# Substitutions in a nanobody against a Myroides CheW-like protein

The starting design is a 124-residue nanobody (VHH) that sits mostly on loops of its target, a CheW-like domain-containing protein from Myroides. Every structure and every effect on binding here is a computed prediction rather than a measurement.

Target sequence: MVSNVDRITKEKYQELKVKNLFEEKMTDRVFATILINNVAYKFAWGSDIVVPVIKIINNQYCTIGIDLEFIVINMIENVVIDSVKLNYFFYDTQIFNNFLFVITELQILKIEMQNFKIIDQIDLPEIFESWDVVDNKIKITCLDGQEVIILREVMLGIR

Starting design: QVQLQESGGGLVQAGGSLRLSCTTSGRTSGIDVMSWFRQAPGEEREFVGAIRWIDDKTYYADSVKGRFTISRDNAKNTFYLQMNSLKTEDTAVYYCAARQRVAVGGGNKITHYWGQGTQVTVSS

A model of the two together, with the target as the first chain:
């Protein structure tokens, strides 16, 4: 069970004695809590109109992405198992063909779901605009209209 | 809501220079890219260039590379398009655009805001 992200005051955030997932150092931070299997966590990010993107994987893992942060939590063990500082603003997390894709402004990270290691980094030629799945492939469209097709390597070595 | 106001358009002779300005106001939190587009009569709107909010890295369409430069003045909340070596085919309405990440449901969507445009006319 993962709760909604609950925005709180700076004062309440400072009083709470729970695990801190991350705290971005910005002047106009948003402070929040989340419950994951009845365990509370706190964190802060730098924009009041952007929300963390949360995905639950196999009722065992919770991912949280926002701004320059990407976090993986083992929900059963109550442990942060990965924390990645991103080079570009986070946009979305997608699960496709048993890989986890972290989509950012100019980079897509390909992550193995069994160990959450980054196994590939795909640099975009232009700023990310949108993505779609077409013919069992991920298609990225960039701001200038260029398209990038991902997953040629998924079929490599497996026939 | 983000509001954008372009200025600096006008009539200029081929080979000349012109600088457009785009002033931003309102809710600018979540903006990640500022860009310029243009539209000539009877044509589709085309990308001219963009500047990233976080590090000022710039991107340009091939048709304007080396001639146009985008810059930012944070103190004035203003973005610029410096256009040099202008050609008659640069004649268009130029639009400033802001790209903003905005929370919707359980995620964030990319939303585009547009100015009303400013006319640039390049005479031979």
């Amino acid at each position: 069970m993962v709760s909604n992200v609950d925005r709180i005051t700076k004062e309440k955030y400072q009083e709470l004695k729970v695990k801190n997932l991350f705290e971005e150092k910005m002047t106009d931070r948003v402070f929040a809590t989340i419950l994951i299997n009845n365990v509370a966590y706190k964190f802060a990010w730098g924009s009041d109109i952007v929300v963390p993107v949360i995905k639950i994987i196999n009722n065992q893992y919770c991912t949280i992405g926002i701004d320059l942060e990407f976090i993986v939590i083992n929900m059963i063990e109550n442990v942060v198992i990965d924390s990645v500082k991103l080079n570009y603003f986070f946009y979305d997390t997608q699960i496709f063909n048993n890989f986890l894709f972290v989509i950012t402004e100019l980079q897509i990270l390909k992550i193995e779901m069994q160990n959450f290691k980054i196994i590939d980094q795909i640099d975009l030629p232009e700023i990310f605009e949108s993505w779609d799945v077409v013919d069992n492939k991920i298609k990225i469209t960039c701001l200038d209209g260029q398209e990038v097709i991902i997953l040629r390597e998924v079929m490599l070595g497996i026939r | 809501q983000v509001q954008l106001q372009e200025s600096g358009g006008g009539l200029v002779q081929a080979g000349g220079s012109l600088r457009l300005s785009c002033t931003t106001s309102g809710r600018t939190s979540g903006i990640d890219v500022m860009s310029w587009f243009r539209q000539a009569p009877g044509e589709e709107r085309e990308f001219v260039g963009a500047i990233r909010w976080i590090d000022d890295k710039t991107y340009y369409a091939d048709s304007v590379k080396g001639r146009f430069t985008i810059s930012r003045d944070n103190a004035k909340n203003t973005f610029y398009l410096q256009m040099n070596s202008l050609k008659t085919e640069d004649t268009a309405v130029y639009y400033c655009a802001a790209r903003q990440r905005v929370a919707v449901g359980g995620g964030n969507k990319i939303t585009h805001y547009w100015g009303q445009g400013t006319q640039v006319t390049v005479s031979s």

Numbering runs sequentially along each chain, not by an antibody scheme. In the binder's CDR3, R99 reaches target Y91, F128 and E129, R101 forms a salt bridge with target D67, and A103 and N108 hydrogen-bond to the target backbone at I49 and V51. In CDR2, R52 pairs with target E105 and I54 rests on target F89. D32 in CDR1 meets target F89 and Y91, while framework F47 covers target L143 and D144. Each round alters the best design so far, the incumbent, and is compared with it.

1. Do Y59G in CDR2 and R99K in CDR3 together cost us anything in binding? Result: Yes, predicted binding weakens, and the starting design stays. Y59 lies against target L106, while R99 hydrogen-bonds to target Y91 and the F128 backbone and forms a salt bridge with E129. Glycine removes a ring and lysine offers fewer hydrogen bonds, but the variant cannot be placed reliably, and neither substitution can be blamed alone.

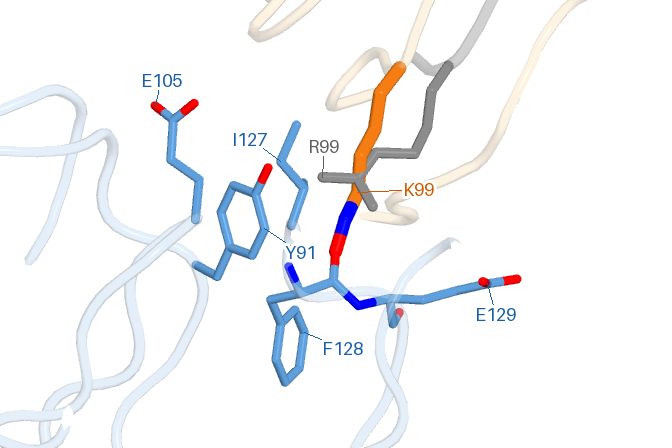
R99K beside target Y91, F128 and E129, with the old side chain gray, the new one orange and target residues blue. Here and below, any dashes link polar atoms that lie close in one sampled model; a bond that most other predictions lack is treated as absent in the text.

2. Could you say whether the binder attaches better after R99F? Result: No, it is predicted to attach about as before, and the incumbent stays. Phenylalanine cannot make arginine's hydrogen bonds or salt bridge. Its ring might compensate against target Y91, though the pose is too uncertain to tell.

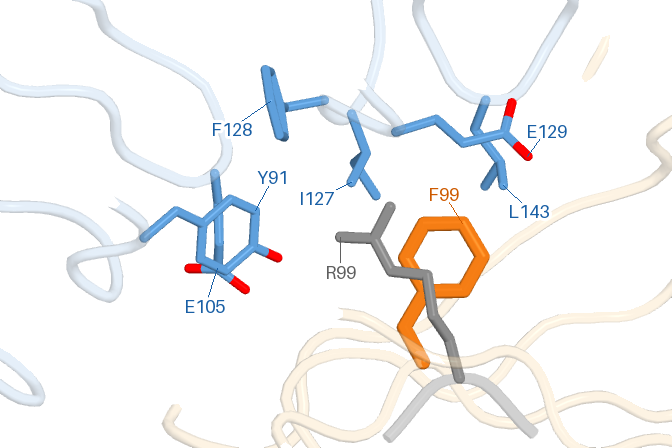
R99F with target Y91, F128, E129 and L143.

3. True or false: K109R in CDR3 makes the design a weaker binder. Result: False, it is predicted to be stronger, and K109R is carried forward. Neither lysine nor arginine keeps steady contact with the target here, and binder R101 loses its packing against target F89. The contacts do not explain the gain.

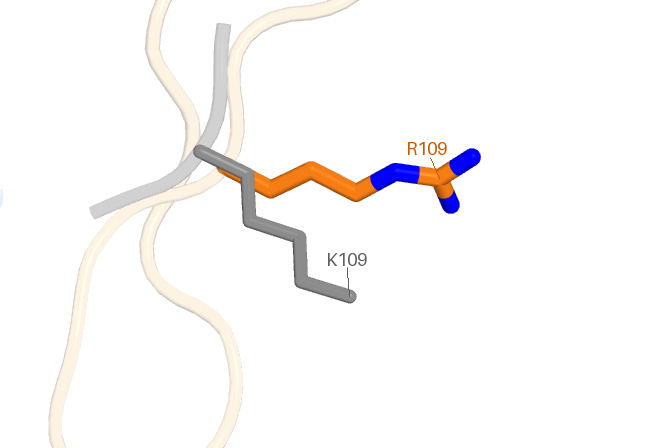
K109R, with no target residue near enough to draw.

4. How would binding shift if the binder took on R99V? Result: It is predicted to weaken greatly, so the incumbent stands. Short, branched valine probably cannot span the distance to target Y91, F128 and E129, and it has no polar group to replace arginine's bonds. No dependable pose is available to check this.

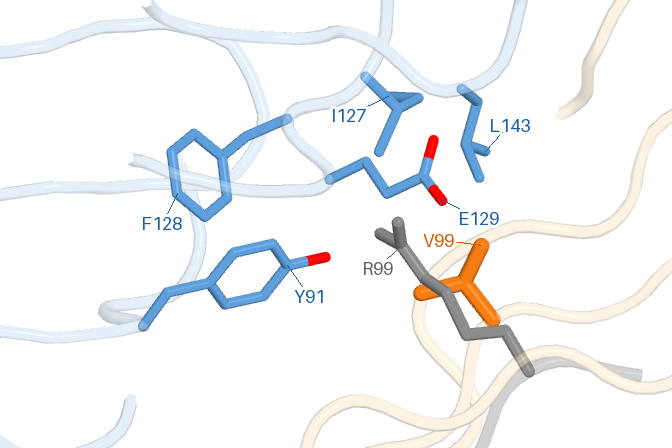
R99V with target Y91, I127, F128 and E129.

5. Do R99T and N108V, both in CDR3, cost us any binding? Result: Yes, the predicted loss is large, and both are dropped. In the incumbent, N108 touches target V50 and V51 and hydrogen-bonds to the V51 backbone. Valine's side chain cannot make that bond, and threonine lacks R99's reach and charge. The variant's placement is unclear, and either substitution could be responsible.

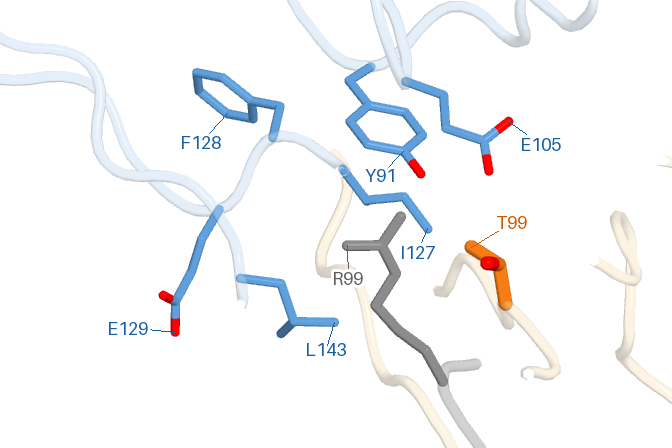
R99T with target Y91, E105, F128 and E129.

6. Does the binder attach better after N108F alone? Result: No, it is predicted to attach far less well, and N108 stays. No trustworthy pose emerges. A plausible reading is that the target backbone at V51 favors a small hydrogen-bonding partner over a bulky ring, despite the hydrophobic side chains around it.

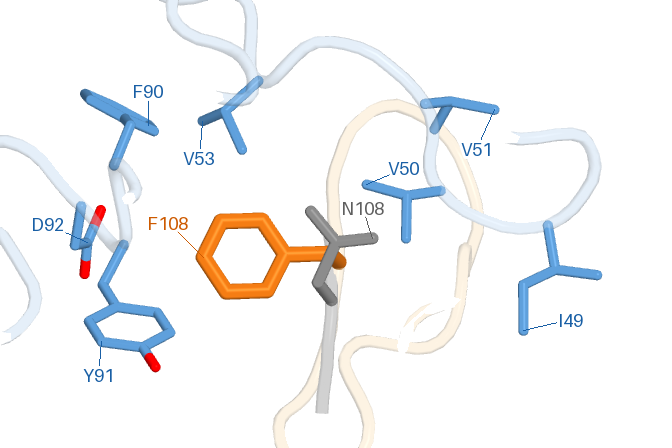
N108F with target I49, V50, V51 and Y91.

7. True or false: A50F with Y59W, both in CDR2, weakens the binder. Result: True, modelled binding falls, and the pair is set aside. A50 only grazes target I127 and L143, while Y59 in this incumbent rests on target L106 and I127. Enlarging both may crowd that patch, but the new arrangement is uncertain and their effects cannot be separated.

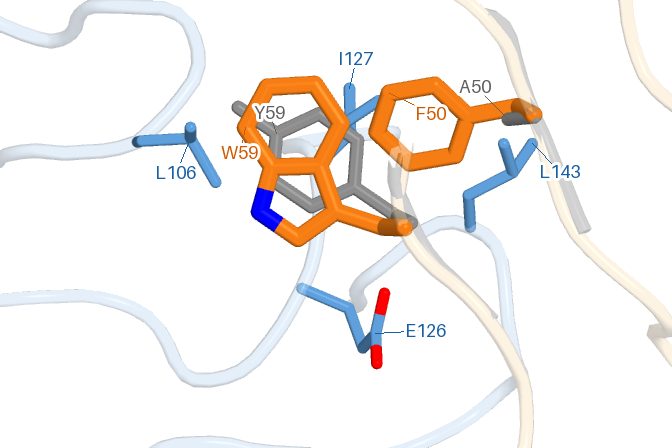
Y59W and A50F laid onto the earlier design's pose, with target L106, E126, I127 and L143.

8. How would binding shift with S29D and M34L in CDR1? Result: It is predicted to strengthen, and both join the incumbent. S29 touches target I49; D29 keeps that contact and adds packing and a hydrogen bond with target S47, despite the like charge of target D48 nearby. Position 34 has no lasting target contact before or after. Binder R27 gains a salt bridge to target D48 and binder R101 regains target F89, while some other CDR3 contacts lapse, including H112's hydrogen bond to target E129. Neither substitution can claim the gain alone.

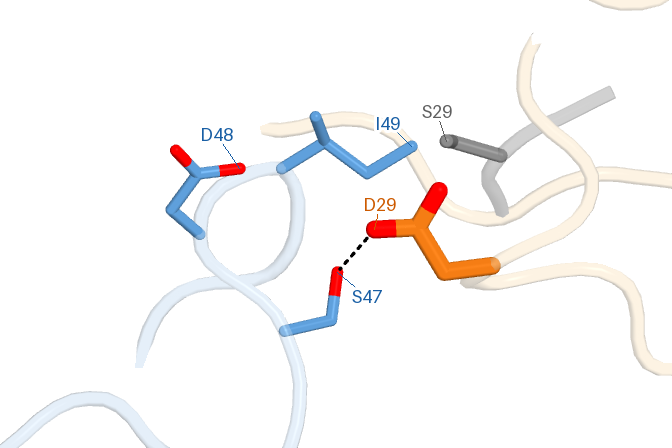
S29D with target S47, D48 and I49.

9. Does I110L in CDR3 cost us anything? Result: No, it brings a large predicted gain in binding and is kept. Both side chains press against target Y91 and F128, and the only change elsewhere is that binder D29 leaves target I49. Leucine branches farther from the backbone and may fit these rings better, although the contacts alone do not account for so large an effect.

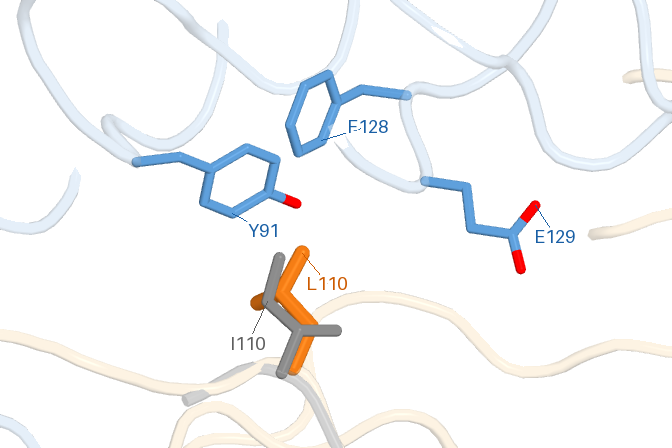
I110L with target Y91, F128 and E129.

10. Could you say whether R52H in CDR2 improves attachment? Result: No, predicted attachment is far poorer, and R52 stays. Arginine packs against target Y88 and E105 and forms a salt bridge with E105. Histidine keeps that packing and adds target L106, but offers E105 only a hydrogen bond. Since histidine is mostly neutral, the lost charge pair is the likely cause.

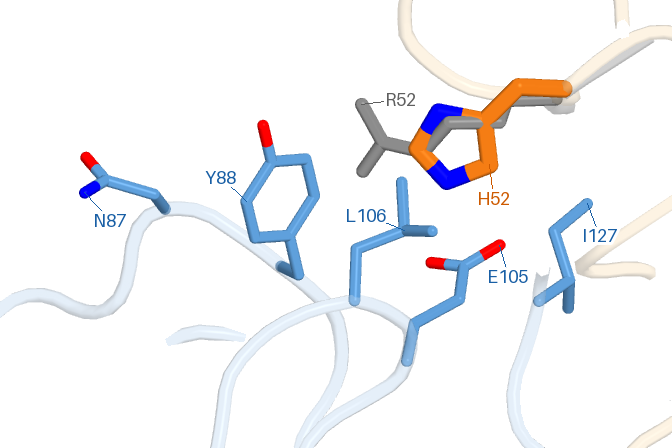
R52H with target Y88, E105 and L106.

11. True or false: I54E in CDR2 makes a weaker binder. Result: True, it is predicted to be much weaker and is discarded. I54 nestles against target L68 and F89. The variant has no reliable placement, but burying a charged glutamate against these nonpolar side chains would probably be costly.

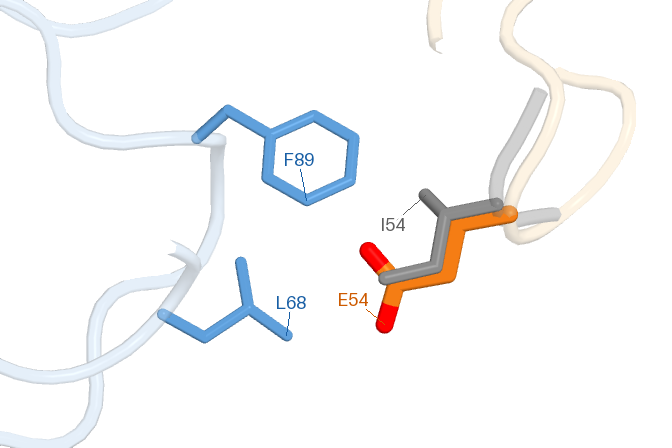
I54E laid onto the earlier design's pose, with target L68 and F89.

12. How would binding shift if D29S restored the original serine? Result: It is predicted to hardly move, so D29 remains. Serine keeps the hydrogen bond to target S47, giving up the packing there but also the like charge near target D48. Aspartate thus seems dispensable in this background, which hints at a role for M34L in round 8 without proving it.

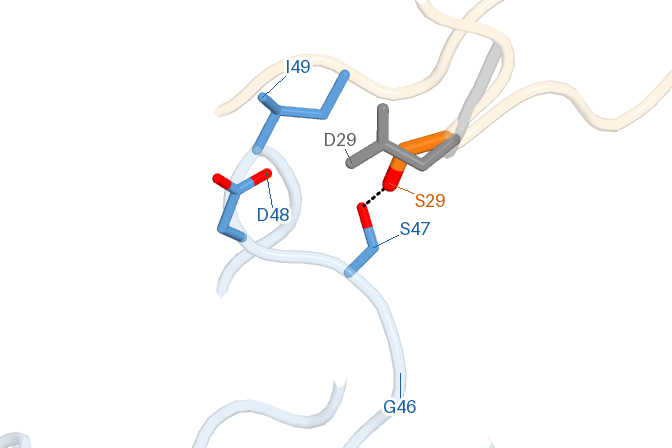
D29S with target S47, D48 and I49.

13. Does D29F cost us any binding? Result: Yes, computed binding drops, and the incumbent holds. Phenylalanine spreads across target M26, G46, S47, I49 and V50, but the hydrogen bond to S47 disappears and binder R101 loses contact with target V50. Aspartate and serine both make that bond, so a small polar residue appears to suit this loop better than broader packing does.

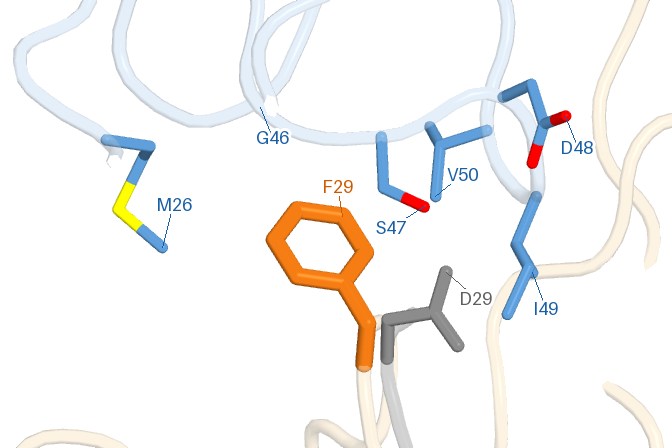
D29F with target M26, G46, S47, I49 and V50.

14. Does the binder attach better with D32K in CDR1 and R101L in CDR3? Result: No, it is expected to attach far less well, and neither is kept. K32 still touches target F89 but trades aspartate's hydrogen bond to target Y91 for packing. L101 retains only target V50, losing F89, Y91 and the salt bridge to D67. Binder R99 also loses its hydrogen bonds. The polar network around target Y91 seems to unravel, though each substitution's share is unknown.

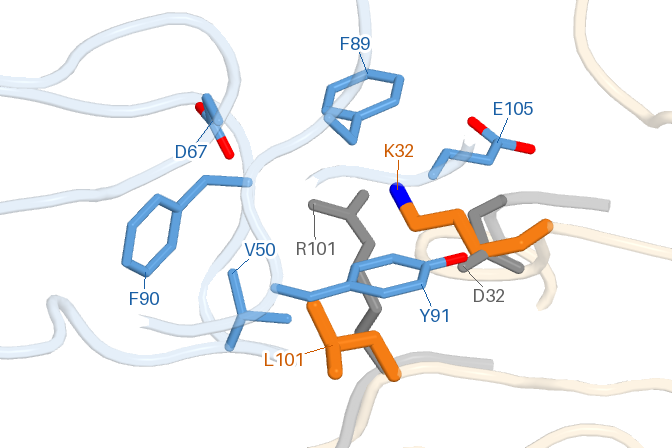
R101L and D32K with target V50, D67, F89 and Y91.

15. True or false: Y59H makes the binder weaker. Result: False; predicted binding barely shifts, and Y59 stays. Histidine preserves tyrosine's packing against target L106 and I127 and adds a hydrogen bond to target E126, while binder R99 regains its salt bridge to target E129. These polar contacts may do little more than replace bonds to water.

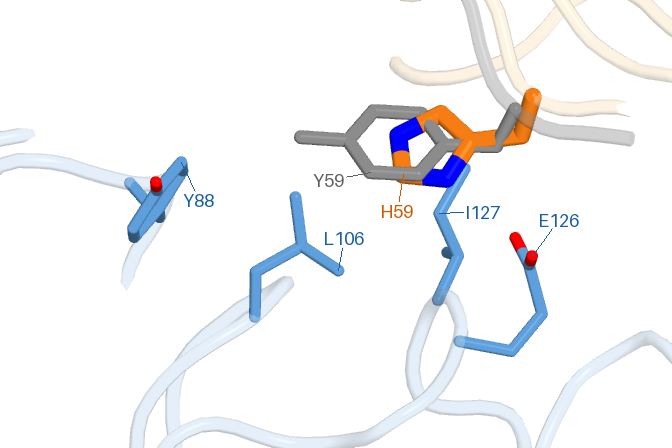
Y59H with target L106, E126 and I127.

16. How would binding shift if CDR1 took on R27K? Result: It is predicted to stay about level, leaving the incumbent in place. Lysine maintains arginine's salt bridge to target D48 and also touches target I49. Either positive side chain appears to serve here.

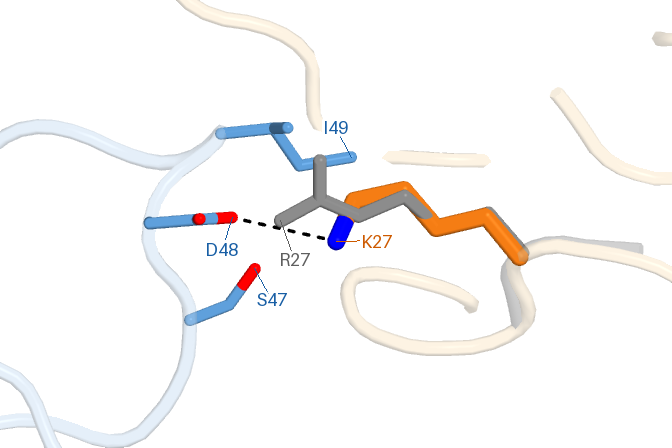
R27K with target S47, D48 and I49.

17. Does R99L cost us anything? Result: Yes, a great deal of predicted binding is lost, and R99 stays. Arginine's hydrogen bonds to target Y91 and the F128 backbone give way to glancing contact with target F128 and L143. Leucine, like valine, seems to offer nothing in exchange. Phenylalanine's even showing in round 2 suggests that a larger, flat side chain may make up for those bonds.

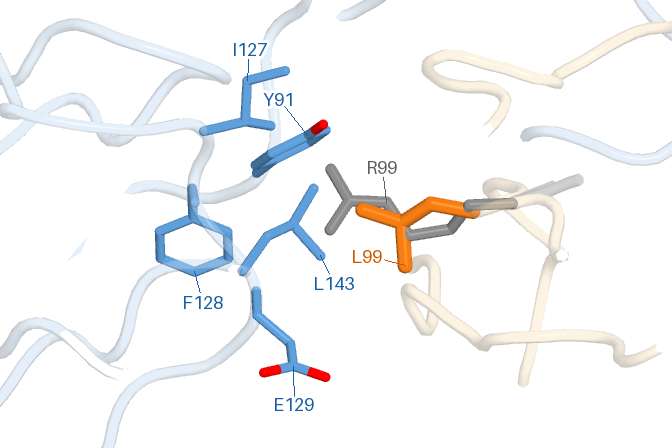
R99L with target Y91, F128, E129 and L143.

18. Could you say whether the binder attaches better after L34T in CDR1? Result: No, it is predicted to attach less well, and L34 stays. Neither residue steadily touches the target, and binder R99 and H112 actually gain contacts with target E129, so the contacts leave the loss unexplained. This position usually points into a nanobody's core, where leucine may support CDR1 better than the smaller, polar threonine.

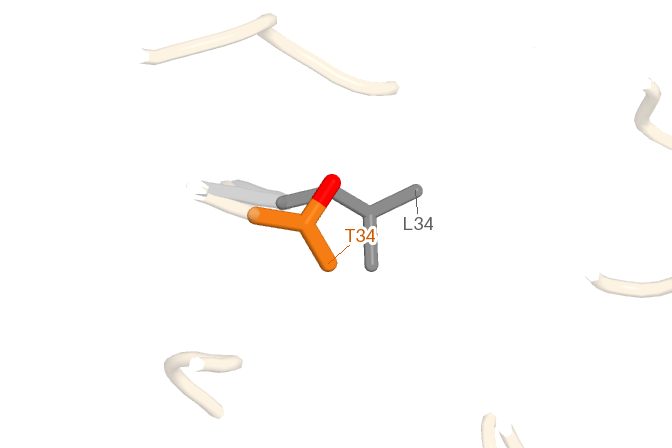
L34T, with no target residue near enough to draw.

The best design overall is the incumbent from round 9, carrying S29D, M34L, K109R and I110L. It is predicted to bind far better than the start, and its interface is modelled with confidence.

Final design: QVQLQESGGGLVQAGGSLRLSCTTSGRTDGIDVLSWFRQAPGEEREFVGAIRWIDDKTYYADSVKGRFTISRDNAKNTFYLQMNSLKTEDTAVYYCAARQRVAVGGGNRLTHYWGQGTQVTVSS

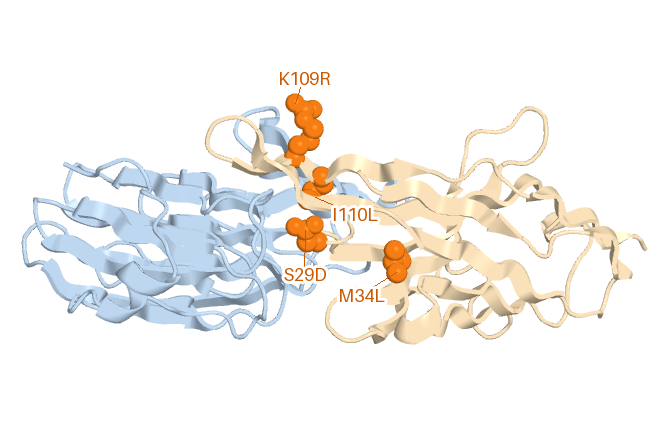
The whole final complex, target pale blue and binder pale orange, with side chains that differ from the start as orange spheres.

For this target, the predictions favor a binder that surrounds the aromatic residues Y88, F89, Y91 and F128 with close packing and well-placed polar groups. Leucine at binder position 110, against target Y91 and F128, gives the largest gain, and hydrophobic I54 suits target L68 and F89. Arginine is favored at binder position 52 to pair with target E105, and at 99 to hydrogen-bond to target Y91 and F128, with phenylalanine an uncertain equal at 99. Binder N108 supplies a compact partner for the target V51 backbone. Binder D32 and R101 also look worth keeping, though they are tested only together.

Elsewhere on the binder, the predictions accept arginine or lysine at 27, aspartate or serine at 29, and tyrosine or histidine at 59. They prefer arginine to lysine at 109 and leucine to threonine at 34, even without steady target contact. They disfavor aliphatic residues at 99, histidine at 52, a negative charge at 54, a bulky ring at 29 or 108, and enlarging 50 and 59 together.